# Redesigning a minibinder for YbeY

The target is endoribonuclease YbeY from an Opitutae bacterium.

Target sequence: MREPPSKLRLAISNRCDRLSFRDPEVMLFFHALFAAKTTVLHGDLSIVFLDDAEISDLHGRFLKEPIPTDVITFPGDAQEGFAGEICVSAETAWRESEERNIPFSRELCLYLAHGWLHLNGYDDCDEMDRLTMREAETEVLASAEKKGPLPAFSFS

Starting binder: MKKKIEYVLTAKMRLEEYVEMEQEVARDDPEDIKEVAEQFKELNKELKEKGDPIVIEDIEIKEREK

A model of the two together, with the target as the first chain:
């Protein structure tokens, strides 16, 4: 019997007190993202939910801009079995969802998909890259929704 | 005790014969980690009811020093 190659090992940290969700729904969401793309991402993938204060601190420490942002990604290292880390501000997602009048879960899942695509080689440095990223986000979110509802995130 | 203990749940997501994804969840409160275990069991039941070929299995809880 042959052993399959290692897949993804998800570690989820919720550091935002106001955010709640069911852990296995996030697992299923990332499985849907993984199935929707052919780019191979293996090993440990870390997902961290933060508030604005924590993501601002992280942004300042590593990017020298201590201001809130929606998503920060840290690249992986295939030799170390590290797929990467996706940090998102649930507080930013809540504020943006209220301002744009869209569901909170959809906005937060967009941040997760954005980080996922970054780790899979997508970029948004110029206008063409941003258009390509936006198309990819739309595609992977639509594909995930065909398999089941997005994770039900709540913000209190 | 001097060391903090956390409760770590692991679960596997299998399609056919192969594990495609694993998840690790840690909590400080044993009641919180038991609730997470119930979440995984319930999702697995929902998947089965829909006829989804994905199976969540090997749900285990262990203690770990932080």

Every structure and binding effect described here is a computational prediction, not a measurement.

## 1. Binder Met21 and Val36

The first mutant has alanine in place of Met21 and histidine in place of Val36. Met21 rests against the target's Leu8, Leu10, Phe30 and His31, while Val36 grazes its Asp23.

Predicted affinity falls far below that of the parent, our starting design. No reliable bound structure emerges. Alanine probably leaves a hydrophobic patch unfilled, though the histidine may share the blame.

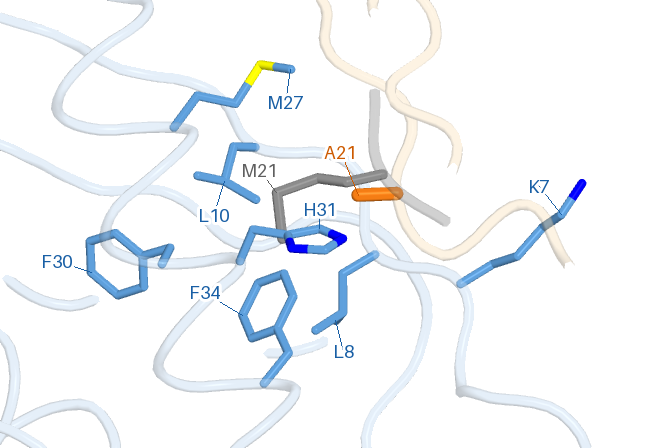
Alanine in place of Met21 near the target's Leu8, Leu10, Phe30 and His31, with the old side chain gray, the new one orange and the target blue. The close-ups each come from a single predicted structure, whose polar contacts are dashed; the discussion ignores those that don't recur across predictions.

## 2. Binder Met13 and Glu24

Tryptophan goes in place of both Met13 and Glu24. Met13 touches the target's Met27, Leu28 and His31. Glu24 forms a salt bridge with the target's Arg9 and a backbone hydrogen bond with its Leu10.

Modelled binding drops sharply, and the binder's placement is uncertain. Two large rings may be hard to fit, and neither can replace the salt bridge.

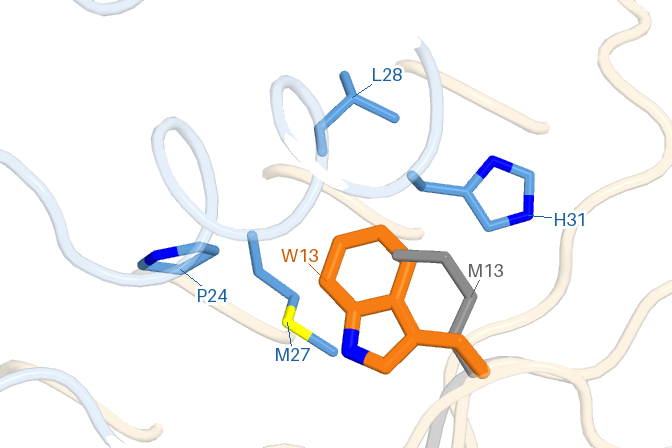
Tryptophan in place of Met13, beside the target's Met27, Leu28 and His31.

## 3. Binder Met21 and Glu24

Next come histidine in place of Met21, on the target's hydrophobic patch, and arginine in place of Glu24, the partner of the target's Arg9.

In two words, the prediction is much worse. There is no trustworthy complex to inspect, but a polar ring among leucines and a positive charge facing another are both plausible liabilities.

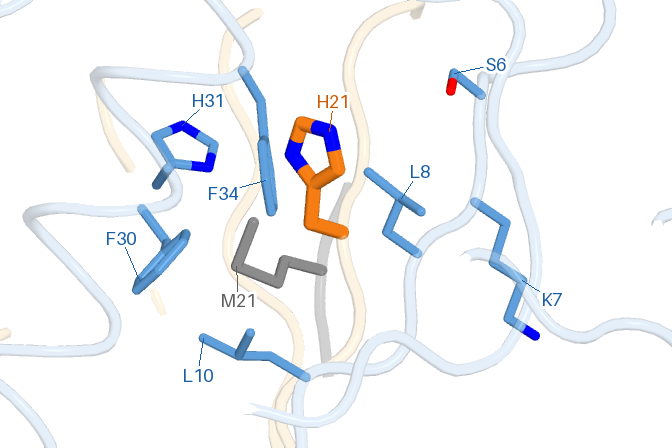
Histidine in place of Met21, with the target's Leu8, Leu10 and Phe30.

## 4. Binder Glu20 and Glu22

This mutant has valine in place of Glu20, which hydrogen-bonds to the target's His31, and aspartate in place of Glu22, which pairs backbones with the target's Leu8 and Leu10 and leans on its Arg9.

These swaps are predicted to hurt binding. Asp22 keeps the old contacts and the binder's Glu46 gains a salt bridge to the target's Arg22, but Val20 only skims the target's Ser6. The lost hydrogen bond may matter, as may aspartate's poor fit to strands.

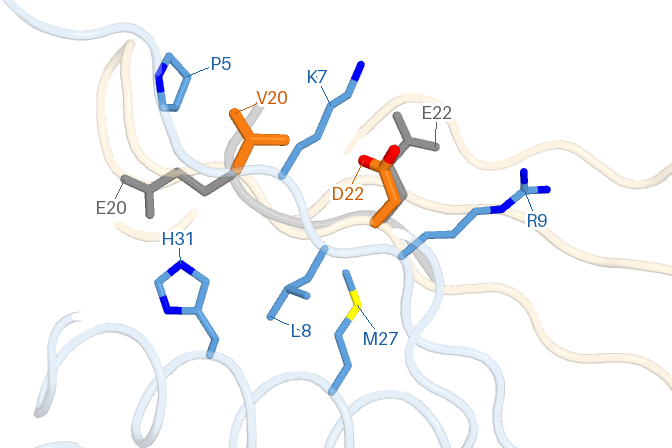
Valine in place of Glu20 and aspartate in place of Glu22, near the target's Leu8, Arg9 and His31.

## 5. Binder Met13, Phe40, Leu47 and Lys50

Here we have phenylalanine in place of both Met13 and Leu47, methionine in place of Phe40, and glutamine in place of Lys50. Met13, Phe40 and, faintly, Leu47 cover the target helix between Pro24 and His31. Lys50 hydrogen-bonds to the backbone of the target's Lys147.

According to the prediction, this mutant binds far worse than the parent. It has no dependable docked structure; reshaping so much packing at once may spoil the fit.

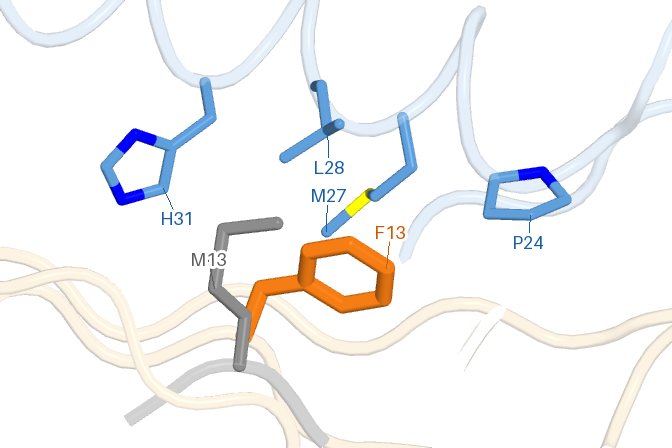
Phenylalanine in place of Met13, by the target's Met27, Leu28 and His31.

## 6. Binder Glu20 and Glu24

The swaps are leucine in place of Glu20 and threonine in place of Glu24, whose side chains bond to the target's His31 and Arg9, respectively.

Computed affinity decreases relative to the parent. Leu20 lies against the target's Pro5 and His31, and Thr24 keeps its backbone bond, but both side-chain bonds disappear. The binder's Lys50 and Ile54 lose contacts too. The new packing apparently cannot cover these losses.

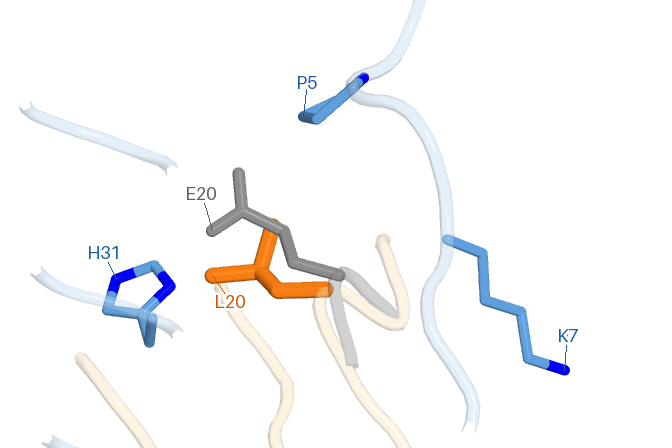
Leucine in place of Glu20, with the target's Pro5, Lys7 and His31.

## 7. Binder Glu22, Gln39, Phe40 and Glu42

Tyrosine goes in place of Glu22, Gln39 and Glu42, and tryptophan in place of Phe40. Glu22 pairs with the target's strand. The other three, on the binder's helix, face the target's stretch from Arg22 to Met27, Glu42 only just.

Predicted binding falls steeply, with no convincing complex. Crowding is a reasonable guess, but no single ring can be blamed.

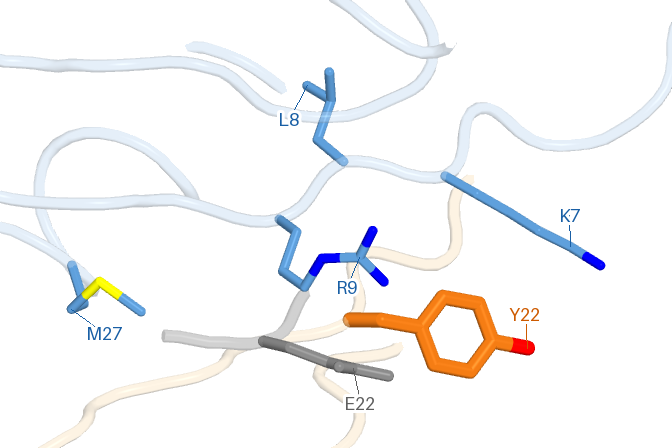
Tyrosine in place of Glu22, near the target's Lys7, Leu8 and Arg9.

## 8. Binder Glu16 and Lys48

This mutant carries aspartate in place of Glu16, in a loop, and asparagine in place of Lys48, in the helix. Neither old residue touches the target consistently.

In a word, the forecast is better, and this becomes the parent. The new residues make no lasting contact either, yet the binder's Val19 now meets the target's His31 and Ala35, and its Glu20 forms a salt bridge with the target's Lys7. The effect looks indirect, perhaps a shift of the loop.

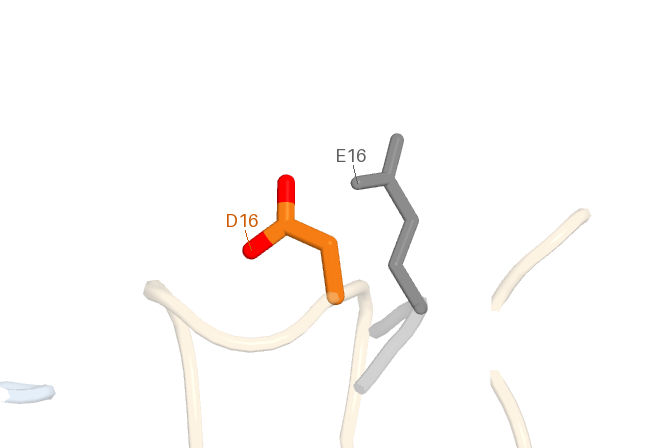
Aspartate in place of Glu16, with the old binder laid onto the new pose and no target residue close enough to draw.

## 9. Binder Glu22 and Leu43

Now we have aspartate in place of the strand-pairing Glu22 and phenylalanine in place of Leu43, which sits on the target's Pro24 and Leu28.

The pair is expected to hurt binding badly. Asp22 keeps the backbone bonds and touches the target's Arg9, while Phe43 adds the target's Glu25 to its contacts. The target's Arg22 trades the binder's Glu42 for Glu46, and the binder's Lys50 loses its hydrogen bond. These changes do not clearly explain so large a drop.

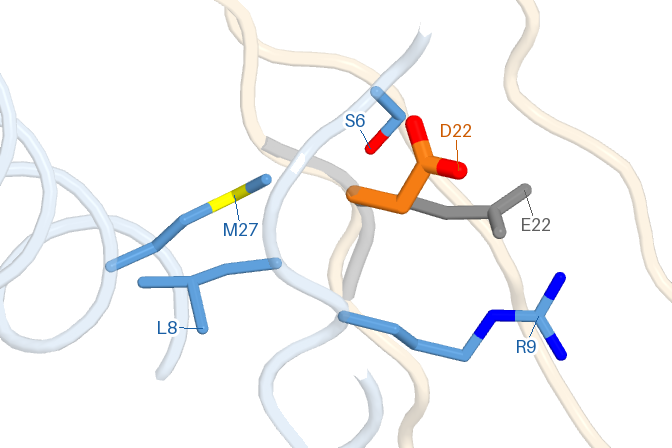
Aspartate in place of Glu22, beside the target's Leu8 and Arg9.

## 10. Binder Glu17, Glu22, Val25 and Glu42

This one has alanine in place of Glu17, aspartate in place of the strand-pairing Glu22, glutamate in place of Val25 and histidine in place of Glu42. Glu17 brushes the target's Pro5, Val25 rests on its Asp23, and Glu42 forms a salt bridge with its Arg22.

The model has it binding much worse than the parent, in no settled position. The new Glu25 may repel the target's Asp23, and all three mutants with Asp22 have now fared poorly, though always alongside other swaps.

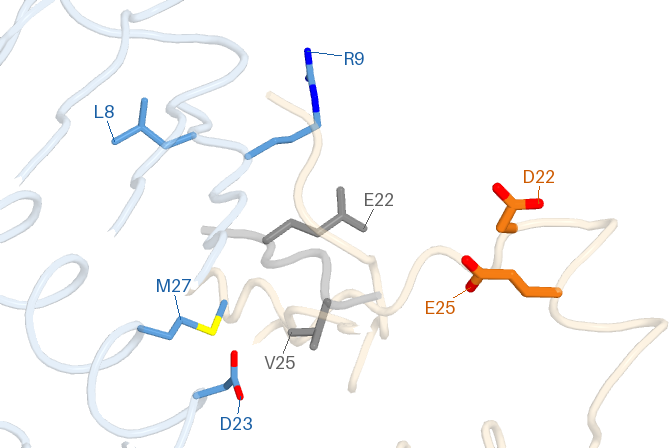
Aspartate in place of Glu22 and glutamate in place of Val25, laid onto the parent's pose near the target's Arg9 and Asp23.

## 11. Binder Met13 and Val25

Glutamine goes in place of Met13, which covers the target's Met27, Leu28 and His31, and threonine in place of Val25, which touches its Asp23.

Predicted affinity decreases greatly. Gln13 and Thr25 add hydrogen bonds to the target's His31 and Asp23, respectively, but the binder's Val19 and Gln23 lose packing. Polar groups must shed water to bind, so these bonds may not repay their cost.

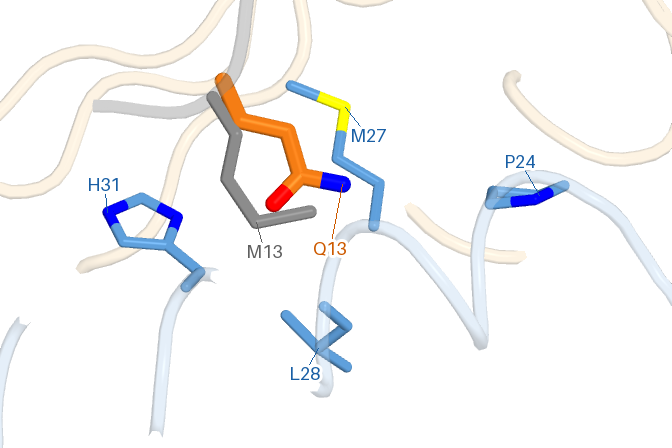
Glutamine in place of Met13, with the target's Met27, Leu28 and His31.

## 12. Binder Leu15, Glu20, Phe40 and Glu42

The swaps are serine in place of both Leu15 and Glu20, valine in place of Phe40, and glutamine in place of Glu42. Leu15 grazes the target's His31, and Phe40 covers its Pro24 and Met27. The two glutamates form salt bridges with its Lys7 and Arg22.

Computed binding plunges. Both salt bridges vanish, Val40 no longer reaches the target's Met27, and the binder's Gln23 slips off the target's Leu10. The losses probably add up.

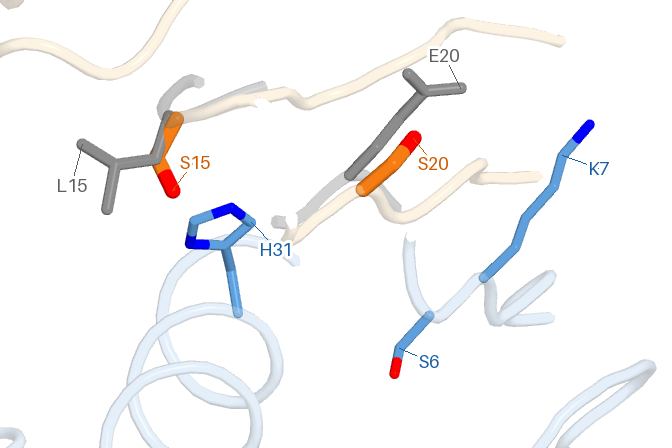
Serine in place of Leu15 and Glu20, near the target's Ser6, Lys7 and His31.

## 13. Binder Tyr18, Arg27, Phe40 and Leu43

Here glutamate goes in place of Tyr18 and Arg27, isoleucine in place of Phe40, and arginine in place of Leu43. Tyr18 skims the target's N-terminal tail, Arg27 forms a salt bridge with its Asp23, and Phe40 and Leu43 share its Pro24.

The predicted verdict is far worse, with no credible bound arrangement. Setting acid against acid and placing a charge on a hydrophobic surface are both likely costs.

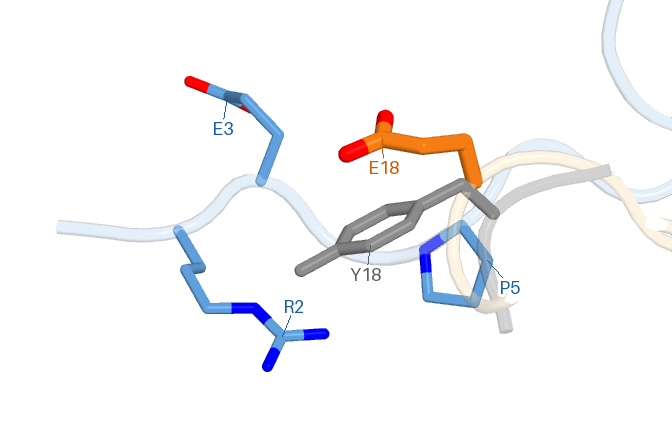
Glutamate in place of Tyr18, by the target's Arg2, Glu3 and Pro5.

## 14. Binder Tyr18 and Gln23

This mutant has asparagine in place of Tyr18, loosely beside the target's tail, and leucine in place of Gln23, which lies on the target's Leu10 and Met27.

The swaps are predicted to help binding, so they carry forward into a new parent. Asn18 makes only glancing contact, while Leu23 keeps both neighbors and adds the target's Ile12. A nonpolar side chain probably suits this greasy spot, though the swaps are not tested separately. The gain comes despite the binder's Glu20 losing its salt bridge.

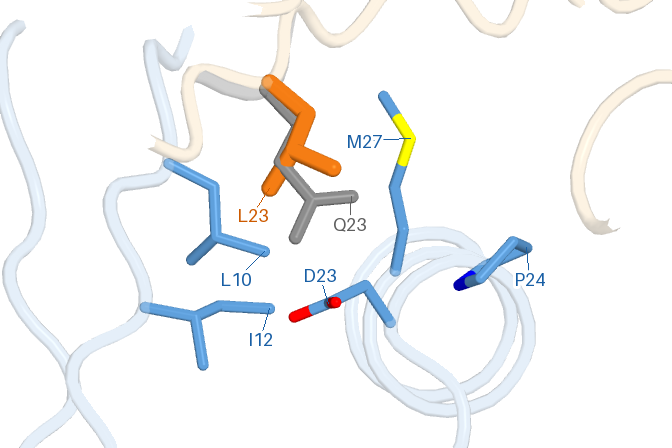
Leucine in place of Gln23, among the target's Leu10, Ile12 and Met27.

## 15. Binder Arg14 and Phe40

Next are lysine in place of Arg14, which just reaches the target's His31, and tyrosine in place of Phe40, on the target's Pro24 and Met27.

According to the prediction, binding is far weaker than the parent's. Lys14 stays peripheral and Tyr40 adds contact with the target's Asp23, but the binder's Leu23 leaves the target's Leu10 and Ile12. The extra hydroxyl may disturb the neighboring packing.

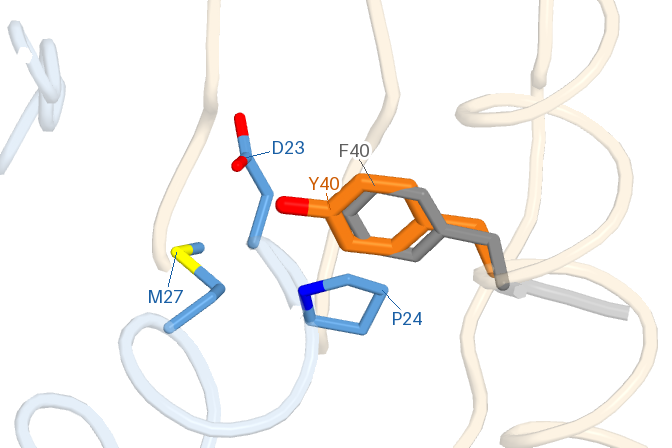
Tyrosine in place of Phe40, beside the target's Asp23, Pro24 and Met27.

## 16. Binder Leu15, Val19, Leu23 and Asp58

We have aspartate in place of Leu15, histidine in place of Val19, phenylalanine in place of Leu23, and serine in place of Asp58. Leu15 brushes the target's His31 and Lys147, Val19 touches its His31, Phe34 and Ala35, and Leu23 its Leu10, Ile12 and Met27. Asp58 has no regular contact.

Modelled affinity increases, making this the parent. Phe23 extends its reach to the target's Asp23 and Val26, and the binder's Glu24 gains a backbone bond with the target's Ile12. Asp15 hydrogen-bonds to the target's His31, His19 keeps the target's Phe34 and Ala35, and Ser58 stays clear. Fuller packing and the new bonds plausibly help, but the credit cannot be divided.

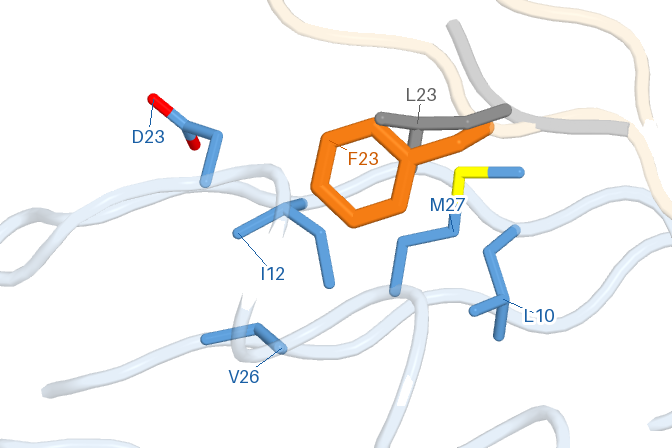
Phenylalanine in place of Leu23, with the target's Leu10, Ile12, Val26 and Met27.

## 17. Binder Met21 and Gln39

The swaps are phenylalanine in place of Met21, which now touches the target's Leu8, Leu10, Met27, Phe30, His31 and Phe34, and asparagine in place of Gln39, on the target's Arg22 and Pro24.

Predicted binding drops heavily. Phe21 retains only the target's His31 and Phe34, and Asn39 only its Pro24. Like alanine and histidine before it, phenylalanine seems unable to match methionine's long, flexible fit.

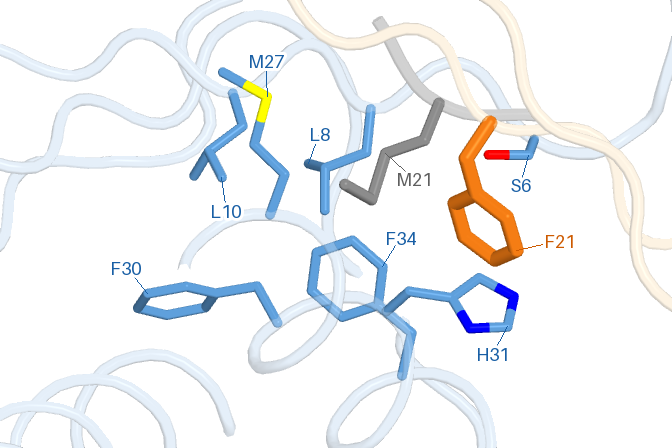
Phenylalanine in place of Met21, near the target's Leu8, Leu10, His31 and Phe34.

## The best design

Mutant 16, which also carries the swaps of mutants 8 and 14, is the overall best. It is predicted to bind far better than the starting design, with a confidently modelled interface.

Final binder: MKKKIEYVLTAKMRDDENHEMEFEVARDDPEDIKEVAEQFKELNKELNEKGDPIVIESIEIKEREK

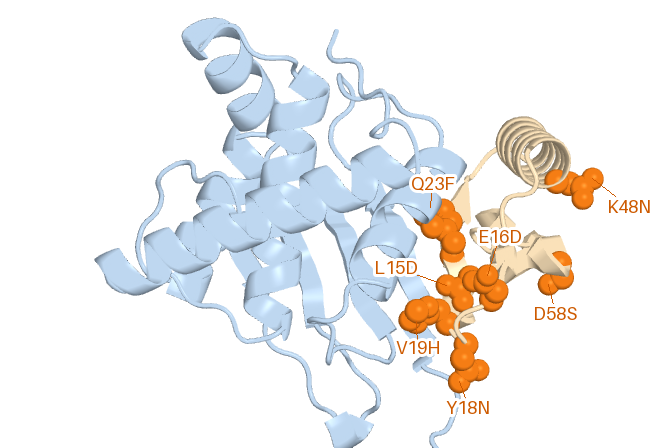
The whole final complex, with the target pale blue, the binder pale orange and the side chains that differ from the start as orange spheres.

## What YbeY wants from a binder

The predictions favor a binder strand, residues 18 to 24, that pairs backbones with the target's Ser6, Leu8, Leu10 and Ile12 and fills the hydrophobic surface between that strand and the adjacent helix. Flexible methionine suits binder position 21, and a large nonpolar side chain, phenylalanine in the best design, suits position 23. The binder's Met13, Phe40 and Leu43 cover the target helix from Pro24 to His31.

Around that core, the favored binder has Asp15 bonding to the target's His31, His19 on the target's Phe34 and Ala35, Arg27 opposite the target's Asp23, and glutamates at 20, 22 and 24 along the strand bearing the target's Lys7 and Arg9.

The predictions argue against replacing the binder's Met13, Met21 or Phe40, even conservatively, and against shortening its Glu22, piling on aromatic rings or setting like charges face to face. Since every mutant combines swaps, these are trends rather than verdicts on single residues.